# Designing an antibody Fv against ferredoxin

The target is ferredoxin from Actinomycetes: MGTAPGPAEDAAPVQVVCATAGLLLDVPADTAILEAVRRAGLDVPVACGDGGCGACETRVLEGTPDHRDGLLTAEERAVGETMMICVSRSATPRLVLDL

The starting Fv, numbered sequentially along each chain: VH: EVQLVQSGAEVKKPGASVKVSCKASGYTFTGYSMHWVRQAPGQGLEWIGGIWPSDGLKIYRRKFQGRVTMTADTSTSTVYMELSSLRSEDTAVYYCAREEDHYYDYWGQGTLVTVSS VL: DVQVTQSPSSLSASVGDRVTITCRSSQSVLYKGGKNLLSWYLHKPGKAPQLLIYEASNRASGVPDRFSGSGSGTDFTLTISSLQPEDFATYYCMQSRTMLSTFGQGTKVEIK

Here is the predicted structure of the unmutated complex.
């Protein structure tokens, strides 16, 4: 189940490093990480777009996700090894993704 | 007609910063991304990064991480690129270029930045 | 990183000559929909680069018919069918299949 847009506190910008690609993205608060990654030319699948199907699951190398998906278990979210970049944000100013 | 007009040549010392502007006209500024490409003396063209004025998304080549900042001012249809901690190897002509669907259809005239002791 | 290599690095030619420049990408630039994400640019000292060809074979608006592009996948060619005085310049190919847009090293076309 996707989430509705939250108040301004949910809209923090995030810096995303695409480690394999050699790119750094300054992602605005109102732009999904998936959208930024796809505009950078990375071929990340999307199917449902709401974080429920797993198509946008992406490995996190550094940083702490702010999980907003409906697929991961509580334990998986706490470990933070992957995230649904179509809906999730970051609890840290910076994420390093395996992209 | 689409035009991209860049600020004038700059001479800087190592360790300084430079900010180059690119004023766009003749199209809907927020409808396209703007990219920066440089050419050092005797070298080919090197992509630095891009900015989407519509929402402020910025994408940088990782080798410039921490040294490059791009901004856009929609009220003046101008993009800026600031490069800090300049080194002699940053001596180059810097171009802004508008992206149309994976290629650069319009380019600025270039701004020579010289970094010398 | 995708490597893009042009050949030759330079050439000398006369007005009226047919000129051929090749571009080789270390990885395929073929994208969905059959598009080859490779473009060609003309660059003269002190001037802005100028887009000539996009998607391997499409001439940009205002580019004369003497310029044509061909190729697919990894191997591409720019052809100038009859060289004109204004065509003496450096030519670059660029792949944009990957997010790091990568330019070839350039081909300088000089007057003989």
């Amino acid at each position: 189940m996707g989430t509705a847009p939250g108040p301004a506190e949910d809209a923090a910008p995030v810096q995303v490093v695409c480690a394999t690609a050699g790119l750094l993205l300054d992602v605005p608060a109102d732009t999904a990480i998936l959208e930024a990654v796809r505009r950078a030319g990375l071929d990340v699948p999307v199917a449902c777009g709401d974080g429920g199907c797993g198509a946008c699951e992406t490995r996190v190398l550094e940083g702490t996700p702010d999980h907003r998906d409906g697929l991961l278990t509580a334990e998986e979210r706490a470990v933070g090894e992957t995230m649904m970049i179509c809906v999730s944000r970051s609890a840290t100013p910076r994420l390093v993704l395996d992209l | 007609e689409v035009q991209l007009v860049q600020s004038g040549a700059e001479v800087k010392k190592p360790g300084a910063s430079v900010k180059v502007s690119c004023k766009a006209s003749g199209y809907t500024f927020t409808g396209y991304s703007m990219h920066w490409v440089r050419q050092a003396p005797g070298q080919g063209l090197e992509w630095i990064g891009g900015i989407w004025p519509s929402d402020g998304l910025k994408i940088y080549r990782r080798k410039f991480q921490g040294r490059v900042t791009m901004t856009a001012d929609t009220s003046t249809s101008t993009v800026y690129m600031e490069l800090s901690s300049l080194r002699s190897e940053d001596t180059a002509v810097y171009y802004c270029a508008r992206e149309e669907d994976h290629y650069y259809d319009y380019w600025g005239q270039g701004t020579l930045v010289t970094v010398s002791s | 990183d995708v490597q893009v290599t042009q050949s030759p690095s330079s050439l000398s030619a006369s007005v009226g000559d047919r000129v051929t420049i090749t571009c080789r990408s270390s990885q395929s630039v073929l994208y969905k929909g059959g598009k080859n994400l490779l473009s060609w640019y003309l660059h003269k000292p002190g001037k802005a680069p100028q887009l000539l060809i996009y998607e391997a074979s499409n001439r940009a608006s205002g580019v004369p018919d003497r310029f044509s592009g061909s190729g697919s996948g990894t191997d591409f060619t720019l052809t100038i069918s009859s060289l004109q005085p204004e065509d003496f310049a450096t030519y670059y190919c660029m792949q944009s299949r990957t997010m790091l847009s990568t330019f070839g090293q350039g081909t300088k076309v000089e007057i003989k």

The structures and the effects on binding are all computational predictions, and none has been measured experimentally.

## Heavy CDR-H2 and light CDR-L3

Heavy K58->Y scores far below the starting design, which remains the current lead. Heavy K58 rests against target D26, and their backbones share a hydrogen bond. With tyrosine, no reliable binding arrangement emerges, so there are no new contacts to explain the loss.

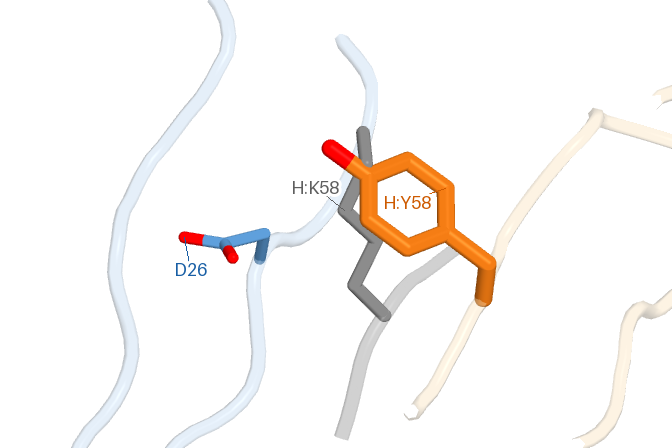
Heavy K58->Y beside target D26, with the old side chain in gray, the new one in orange and target residues in blue. Dashes in these pictures mark polar contacts in a single prediction; the text follows the consensus of the predictions, so the two can differ.

Light L100->V is predicted to strengthen binding and becomes the current lead. Leucine and valine both only graze target A21 and L23. The smaller side chain may suit the loop as it stands, but the contacts do not explain the gain.

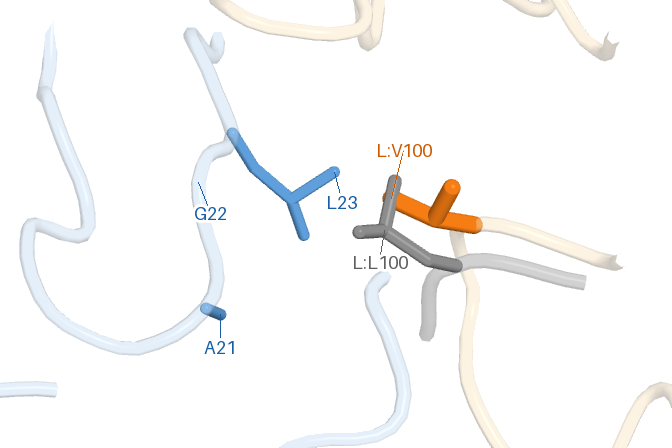
Light L100->V near target A21, G22 and L23.

Next door, light M99->V is predicted to be harmful and is dropped. Methionine lies against target L23 and A40, and valine keeps both while adding G41 and L42. Touching more residues need not mean fitting better, and the shorter valine may fill this hydrophobic spot less well.

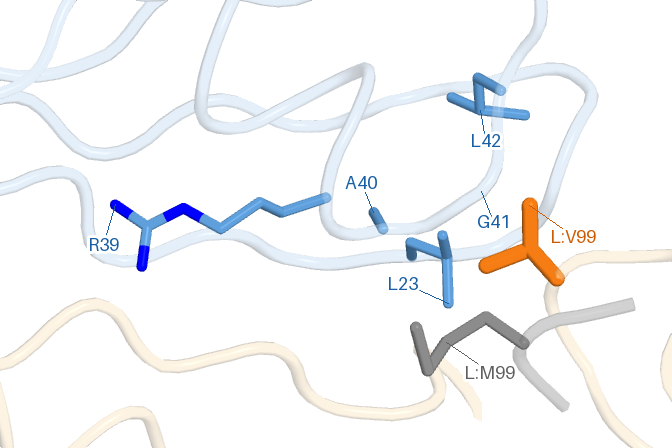
Light M99->V with target L23 and R39 through L42.

Heavy W52->Y scores level with the current lead, so tryptophan stays. Either ring sits against R39 on the target helix. Electron-rich aromatic rings pair well with arginine's flat, positive end, which may be why both serve.

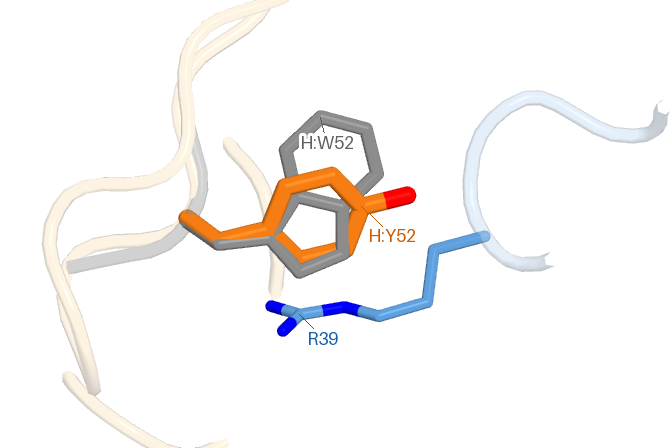
Heavy W52->Y beside target R39.

Heavy G56->H is predicted to be harmless, but brings no gain and is not kept. Like glycine, histidine only brushes target D26 and P28, suggesting that this position has spare room and little to grip.

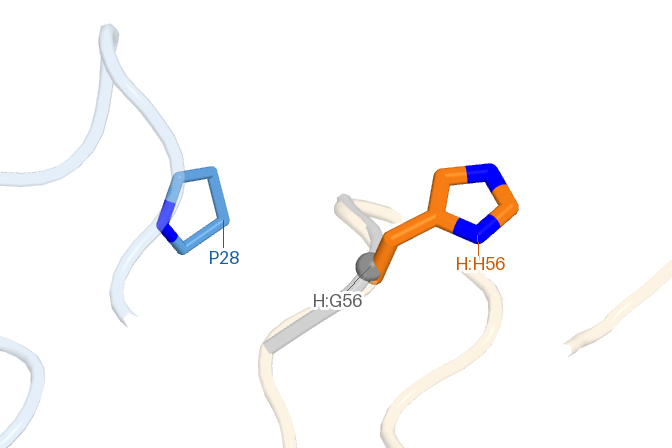
Heavy G56->H near target P28.

Heavy D55->S is predicted to weaken binding. Aspartate forms a hydrogen bond with target T31 and a salt bridge with target R39. With serine, the Fv docks differently, and the new residue contacts target A19 and hydrogen-bonds to its backbone. The negative charge probably helps anchor the original arrangement, and aspartate is retained.

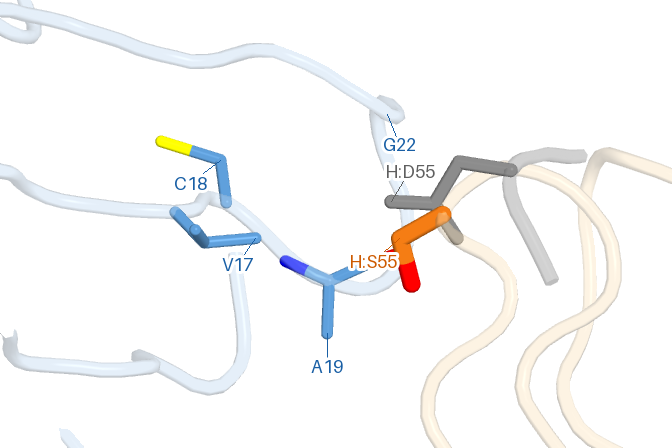
Heavy D55->S near target V17, C18, A19 and G22, with the old binder laid onto the new pose.

## The target strand from L23 to D26

Heavy I59->F scores below the current lead and is set aside. Isoleucine spans a hydrophobic patch made of L23 and L25 on the target strand and A40 on the helix. Phenylalanine keeps only L25, and the hydrogen bond from heavy D55 to target T31 disappears too. A large, rigid ring may push the loop out of place.

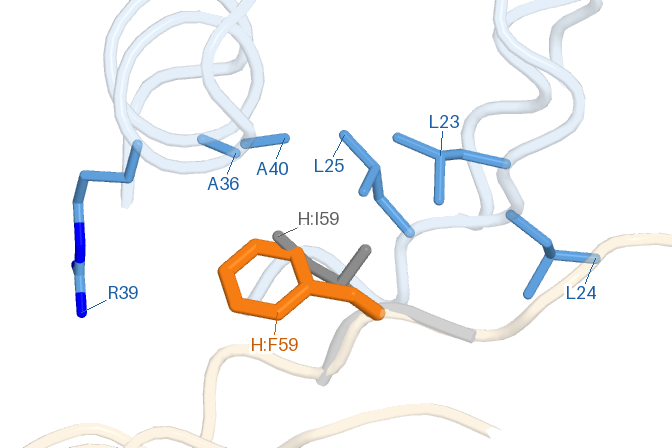
Heavy I59->F among target L23, L25, A36 and A40.

Light V100->W is predicted to diminish binding, so valine stays. Tryptophan presses against target A21 and L23, which valine hardly reaches, and light M99 gains a backbone hydrogen bond with target A40. These apparent gains do not account for the result, though accommodating so large a ring may carry a cost.

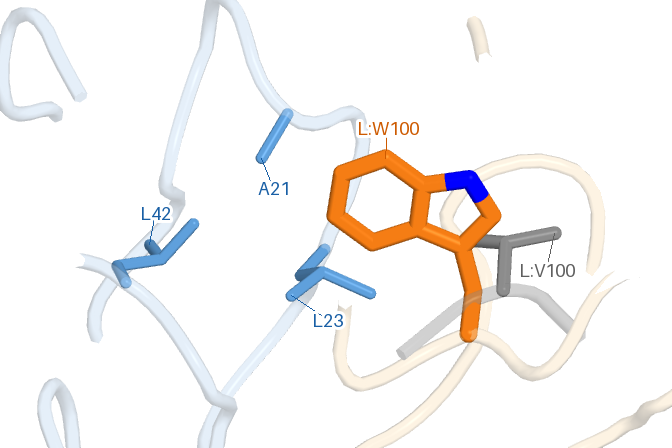
Light V100->W with target A21, L23 and L42.

Heavy I59->T is predicted to be harmful and is discarded. Where isoleucine sits snugly on target L23, L25 and A40, threonine only skims L23, L24 and L25. Heavy Y60 gains a hydrogen bond to target D26, but that apparently cannot make up for a smaller, more polar residue on the hydrophobic patch.

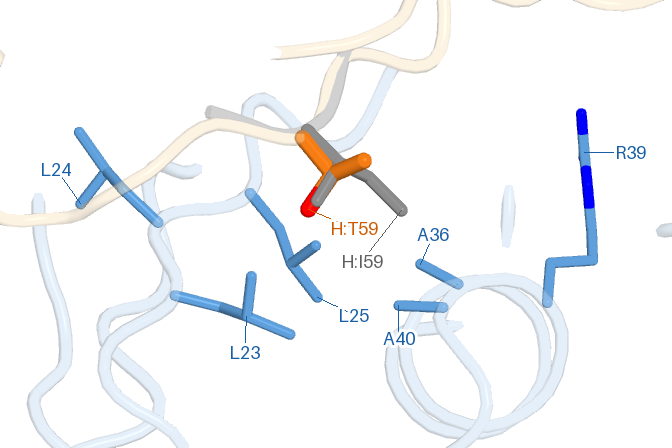
Heavy I59->T among target L23, L24, L25 and A40.

With heavy K58->R, predicted binding is essentially unchanged, and lysine remains. Arginine preserves the contact and backbone hydrogen bond with target D26 and adds a salt bridge to it. Surface salt bridges often yield little because both partners must shed water. Given the tyrosine result, a long, flexible, positive side chain seems to suit this position.

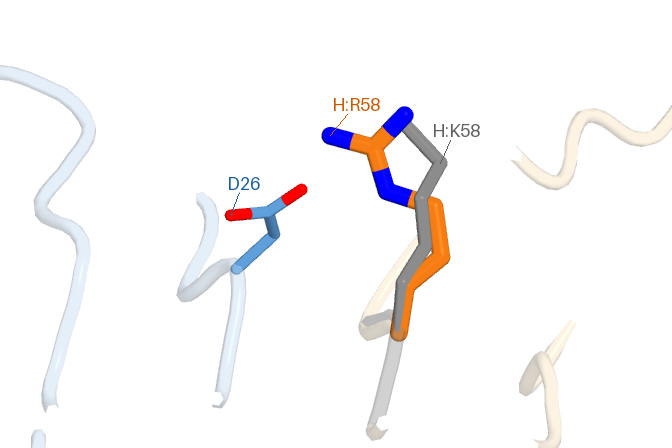
Heavy K58->R beside target D26.

## Light CDR-L3 between target L23 and A40

Light M99->I is predicted to boost binding and joins light V100 in the current lead. Isoleucine touches the same target residues as methionine, L23 and A40, so any explanation is an inference from shape. It is less flexible than methionine and longer than valine, and may fill the space while giving up little freedom of motion.

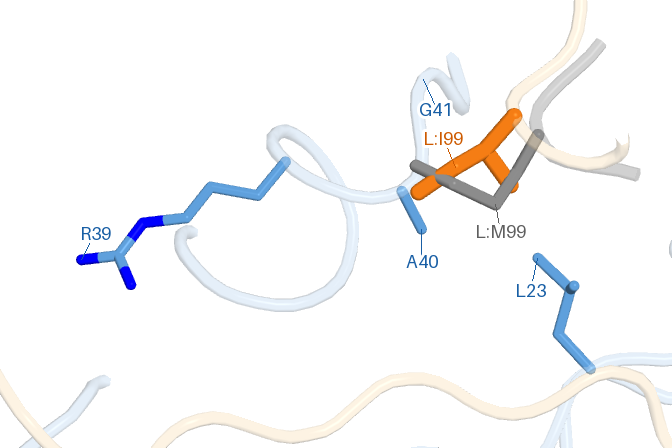
Light M99->I with target L23, R39, A40 and G41.

Light I99->L scores below this new lead and is not carried forward. Leucine keeps target A40 but loses L23. The two side chains are isomers, so the position of the branch probably decides whether the residue reaches both strand and helix.

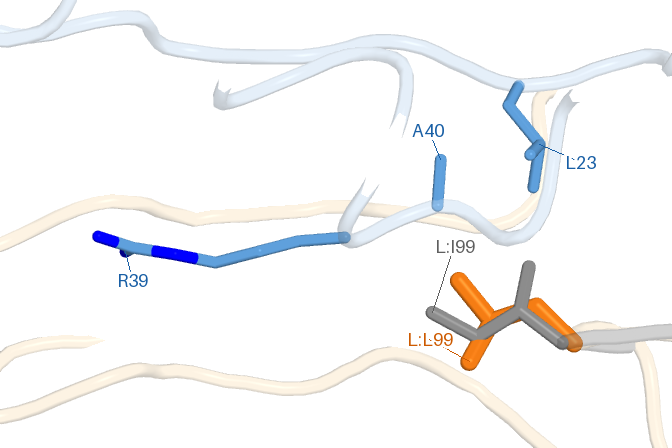
Light I99->L with target L23, R39 and A40.

## Heavy CDR-H2 along the target helix

Heavy D55->E is predicted to weaken binding greatly, and aspartate stays. Glutamate retains the salt bridge with target R39 but loses the hydrogen bond to T31. Together with the serine variant, this suggests that the site needs both negative charge and the short reach of aspartate.

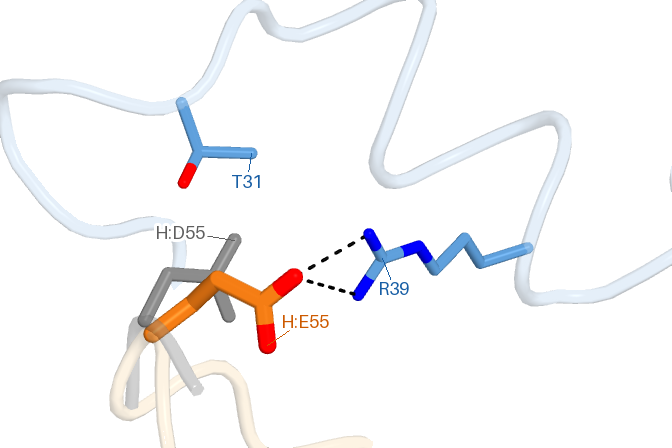
Heavy D55->E with target T31 and R39.

Heavy L57->H scores far below the current lead and is dropped. Leucine nestles among target V27, P28, A36 and R39. With histidine, the Fv is modeled in a different position, where the new residue meets target R68 and D69 and hydrogen-bonds to the D69 backbone. The original, largely nonpolar pocket seems a poor home for a polar ring.

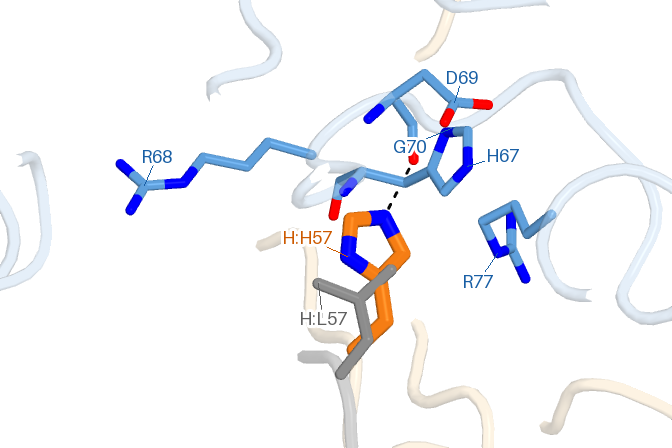
Heavy L57->H near target H67, R68, D69 and G70, with the old binder laid onto the new pose.

Heavy I59->L is predicted to be very harmful, so isoleucine is kept. In the current lead it contacts target L23, L25, R39 and A40, and leucine holds all but R39. Elsewhere, heavy R62 loses target V17 while light I99 picks up target G41. These modest shifts do not fully explain so large a drop, but with the phenylalanine and threonine results they point to a site that favors isoleucine's particular shape.

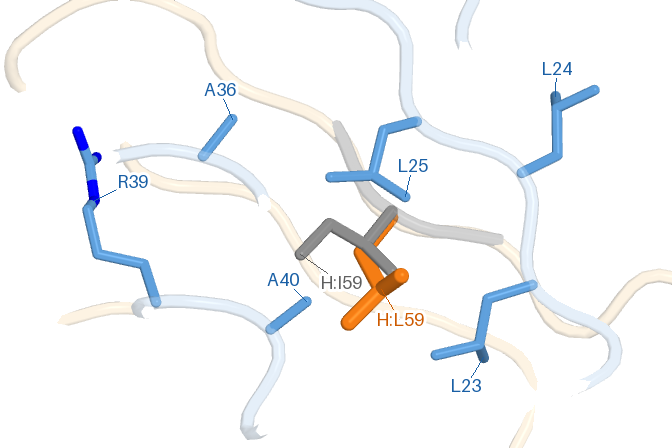
Heavy I59->L among target L23, L25, R39 and A40.

With heavy W52->F, predicted binding diminishes, and the variant is set aside. Phenylalanine still rests on target R39, but heavy D55 now lies near the similarly negative target E35. Since tyrosine is tolerated, the site may prefer a more electron-rich ring bearing a polar group.

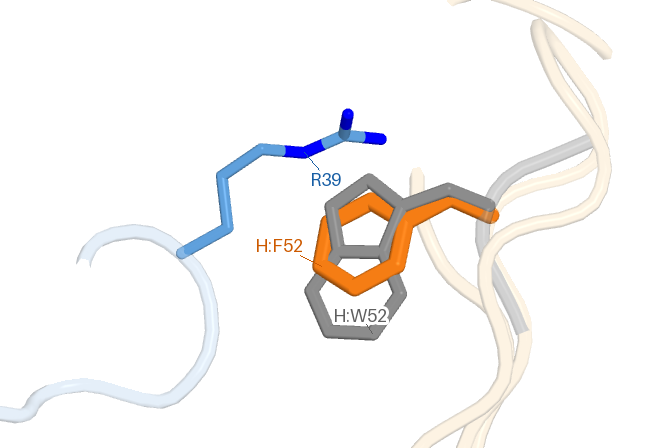
Heavy W52->F beside target R39.

## Light CDR-L3 around target L23

Light V100->L is predicted to be helpful and becomes the current lead. Leucine settles against target L23, which valine only grazes. Light T98 gains contact with target L42, and light I99 forms a backbone hydrogen bond with target A40, although heavy K58 no longer leans on target D26. This mutation restores the starting residue. Valine is favored beside light M99 and leucine beside light I99, which suggests that the two positions are coupled.

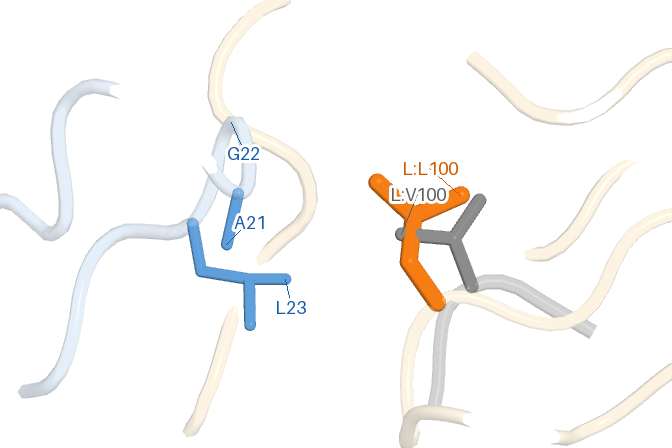
Light V100->L near target A21, G22 and L23.

In this new setting, light I99->L scores far below the current lead and is rejected. Leucine again keeps its contact with target A40 and loses L23. This time the backbone hydrogen bond to A40 also goes, as does the contact between light T98 and target L42. The penalty may be larger because more of the loop's contacts now depend on isoleucine.

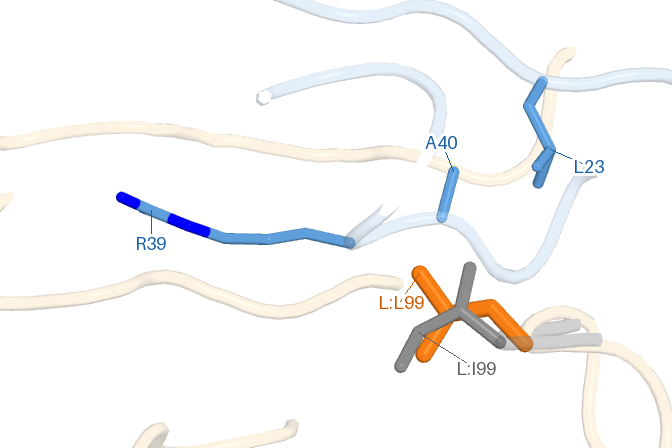
Light I99->L with target L23, R39 and A40.

## The interface as a whole

The best design overall: VH: EVQLVQSGAEVKKPGASVKVSCKASGYTFTGYSMHWVRQAPGQGLEWIGGIWPSDGLKIYRRKFQGRVTMTADTSTSTVYMELSSLRSEDTAVYYCAREEDHYYDYWGQGTLVTVSS VL: DVQVTQSPSSLSASVGDRVTITCRSSQSVLYKGGKNLLSWYLHKPGKAPQLLIYEASNRASGVPDRFSGSGSGTDFTLTISSLQPEDFATYYCMQSRTILSTFGQGTKVEIK

It scores far above the starting design, although its only net mutation is light M99->I.

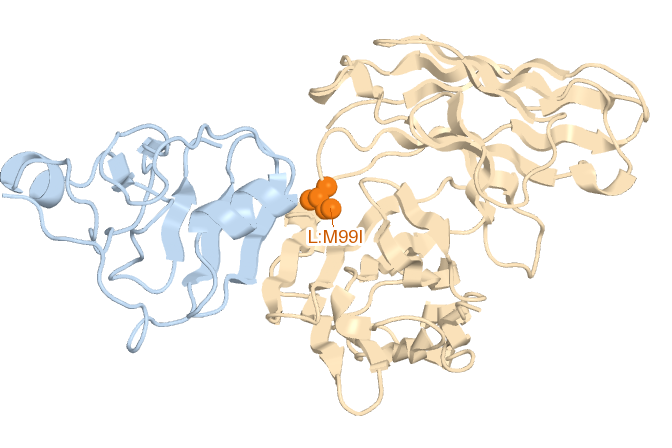
The final complex, with the target in pale blue, the binder in pale orange and light I99, the side chain that differs from the start, as orange spheres.

The predictions favor closely fitted aliphatic side chains on the hydrophobic surface between the target's strand and helix. Heavy L57 fills the pocket by target V27 and A36, heavy I59 covers target L23, L25 and A40, and light I99 bridges target L23 and A40, best accompanied by light L100. Backbone hydrogen bonds from heavy K58, Y60 and R62 to target D26, L24 and G22 align the binder along the strand.

Around target R39, the predictions favor tryptophan or tyrosine at heavy 52, and aspartate at heavy 55, where it also reaches target T31. Heavy 58 accepts lysine or arginine, and heavy 56 accepts glycine or histidine.

The predictions argue against tyrosine at heavy 58, phenylalanine at heavy 52, polar residues at heavy 57 or 59, bulky rings at heavy 59 or light 100, and valine at light 99. Even conservative swaps are best avoided at the closely fitted sites: glutamate at heavy 55 and leucine at heavy 59 or light 99 bring some of the largest predicted losses.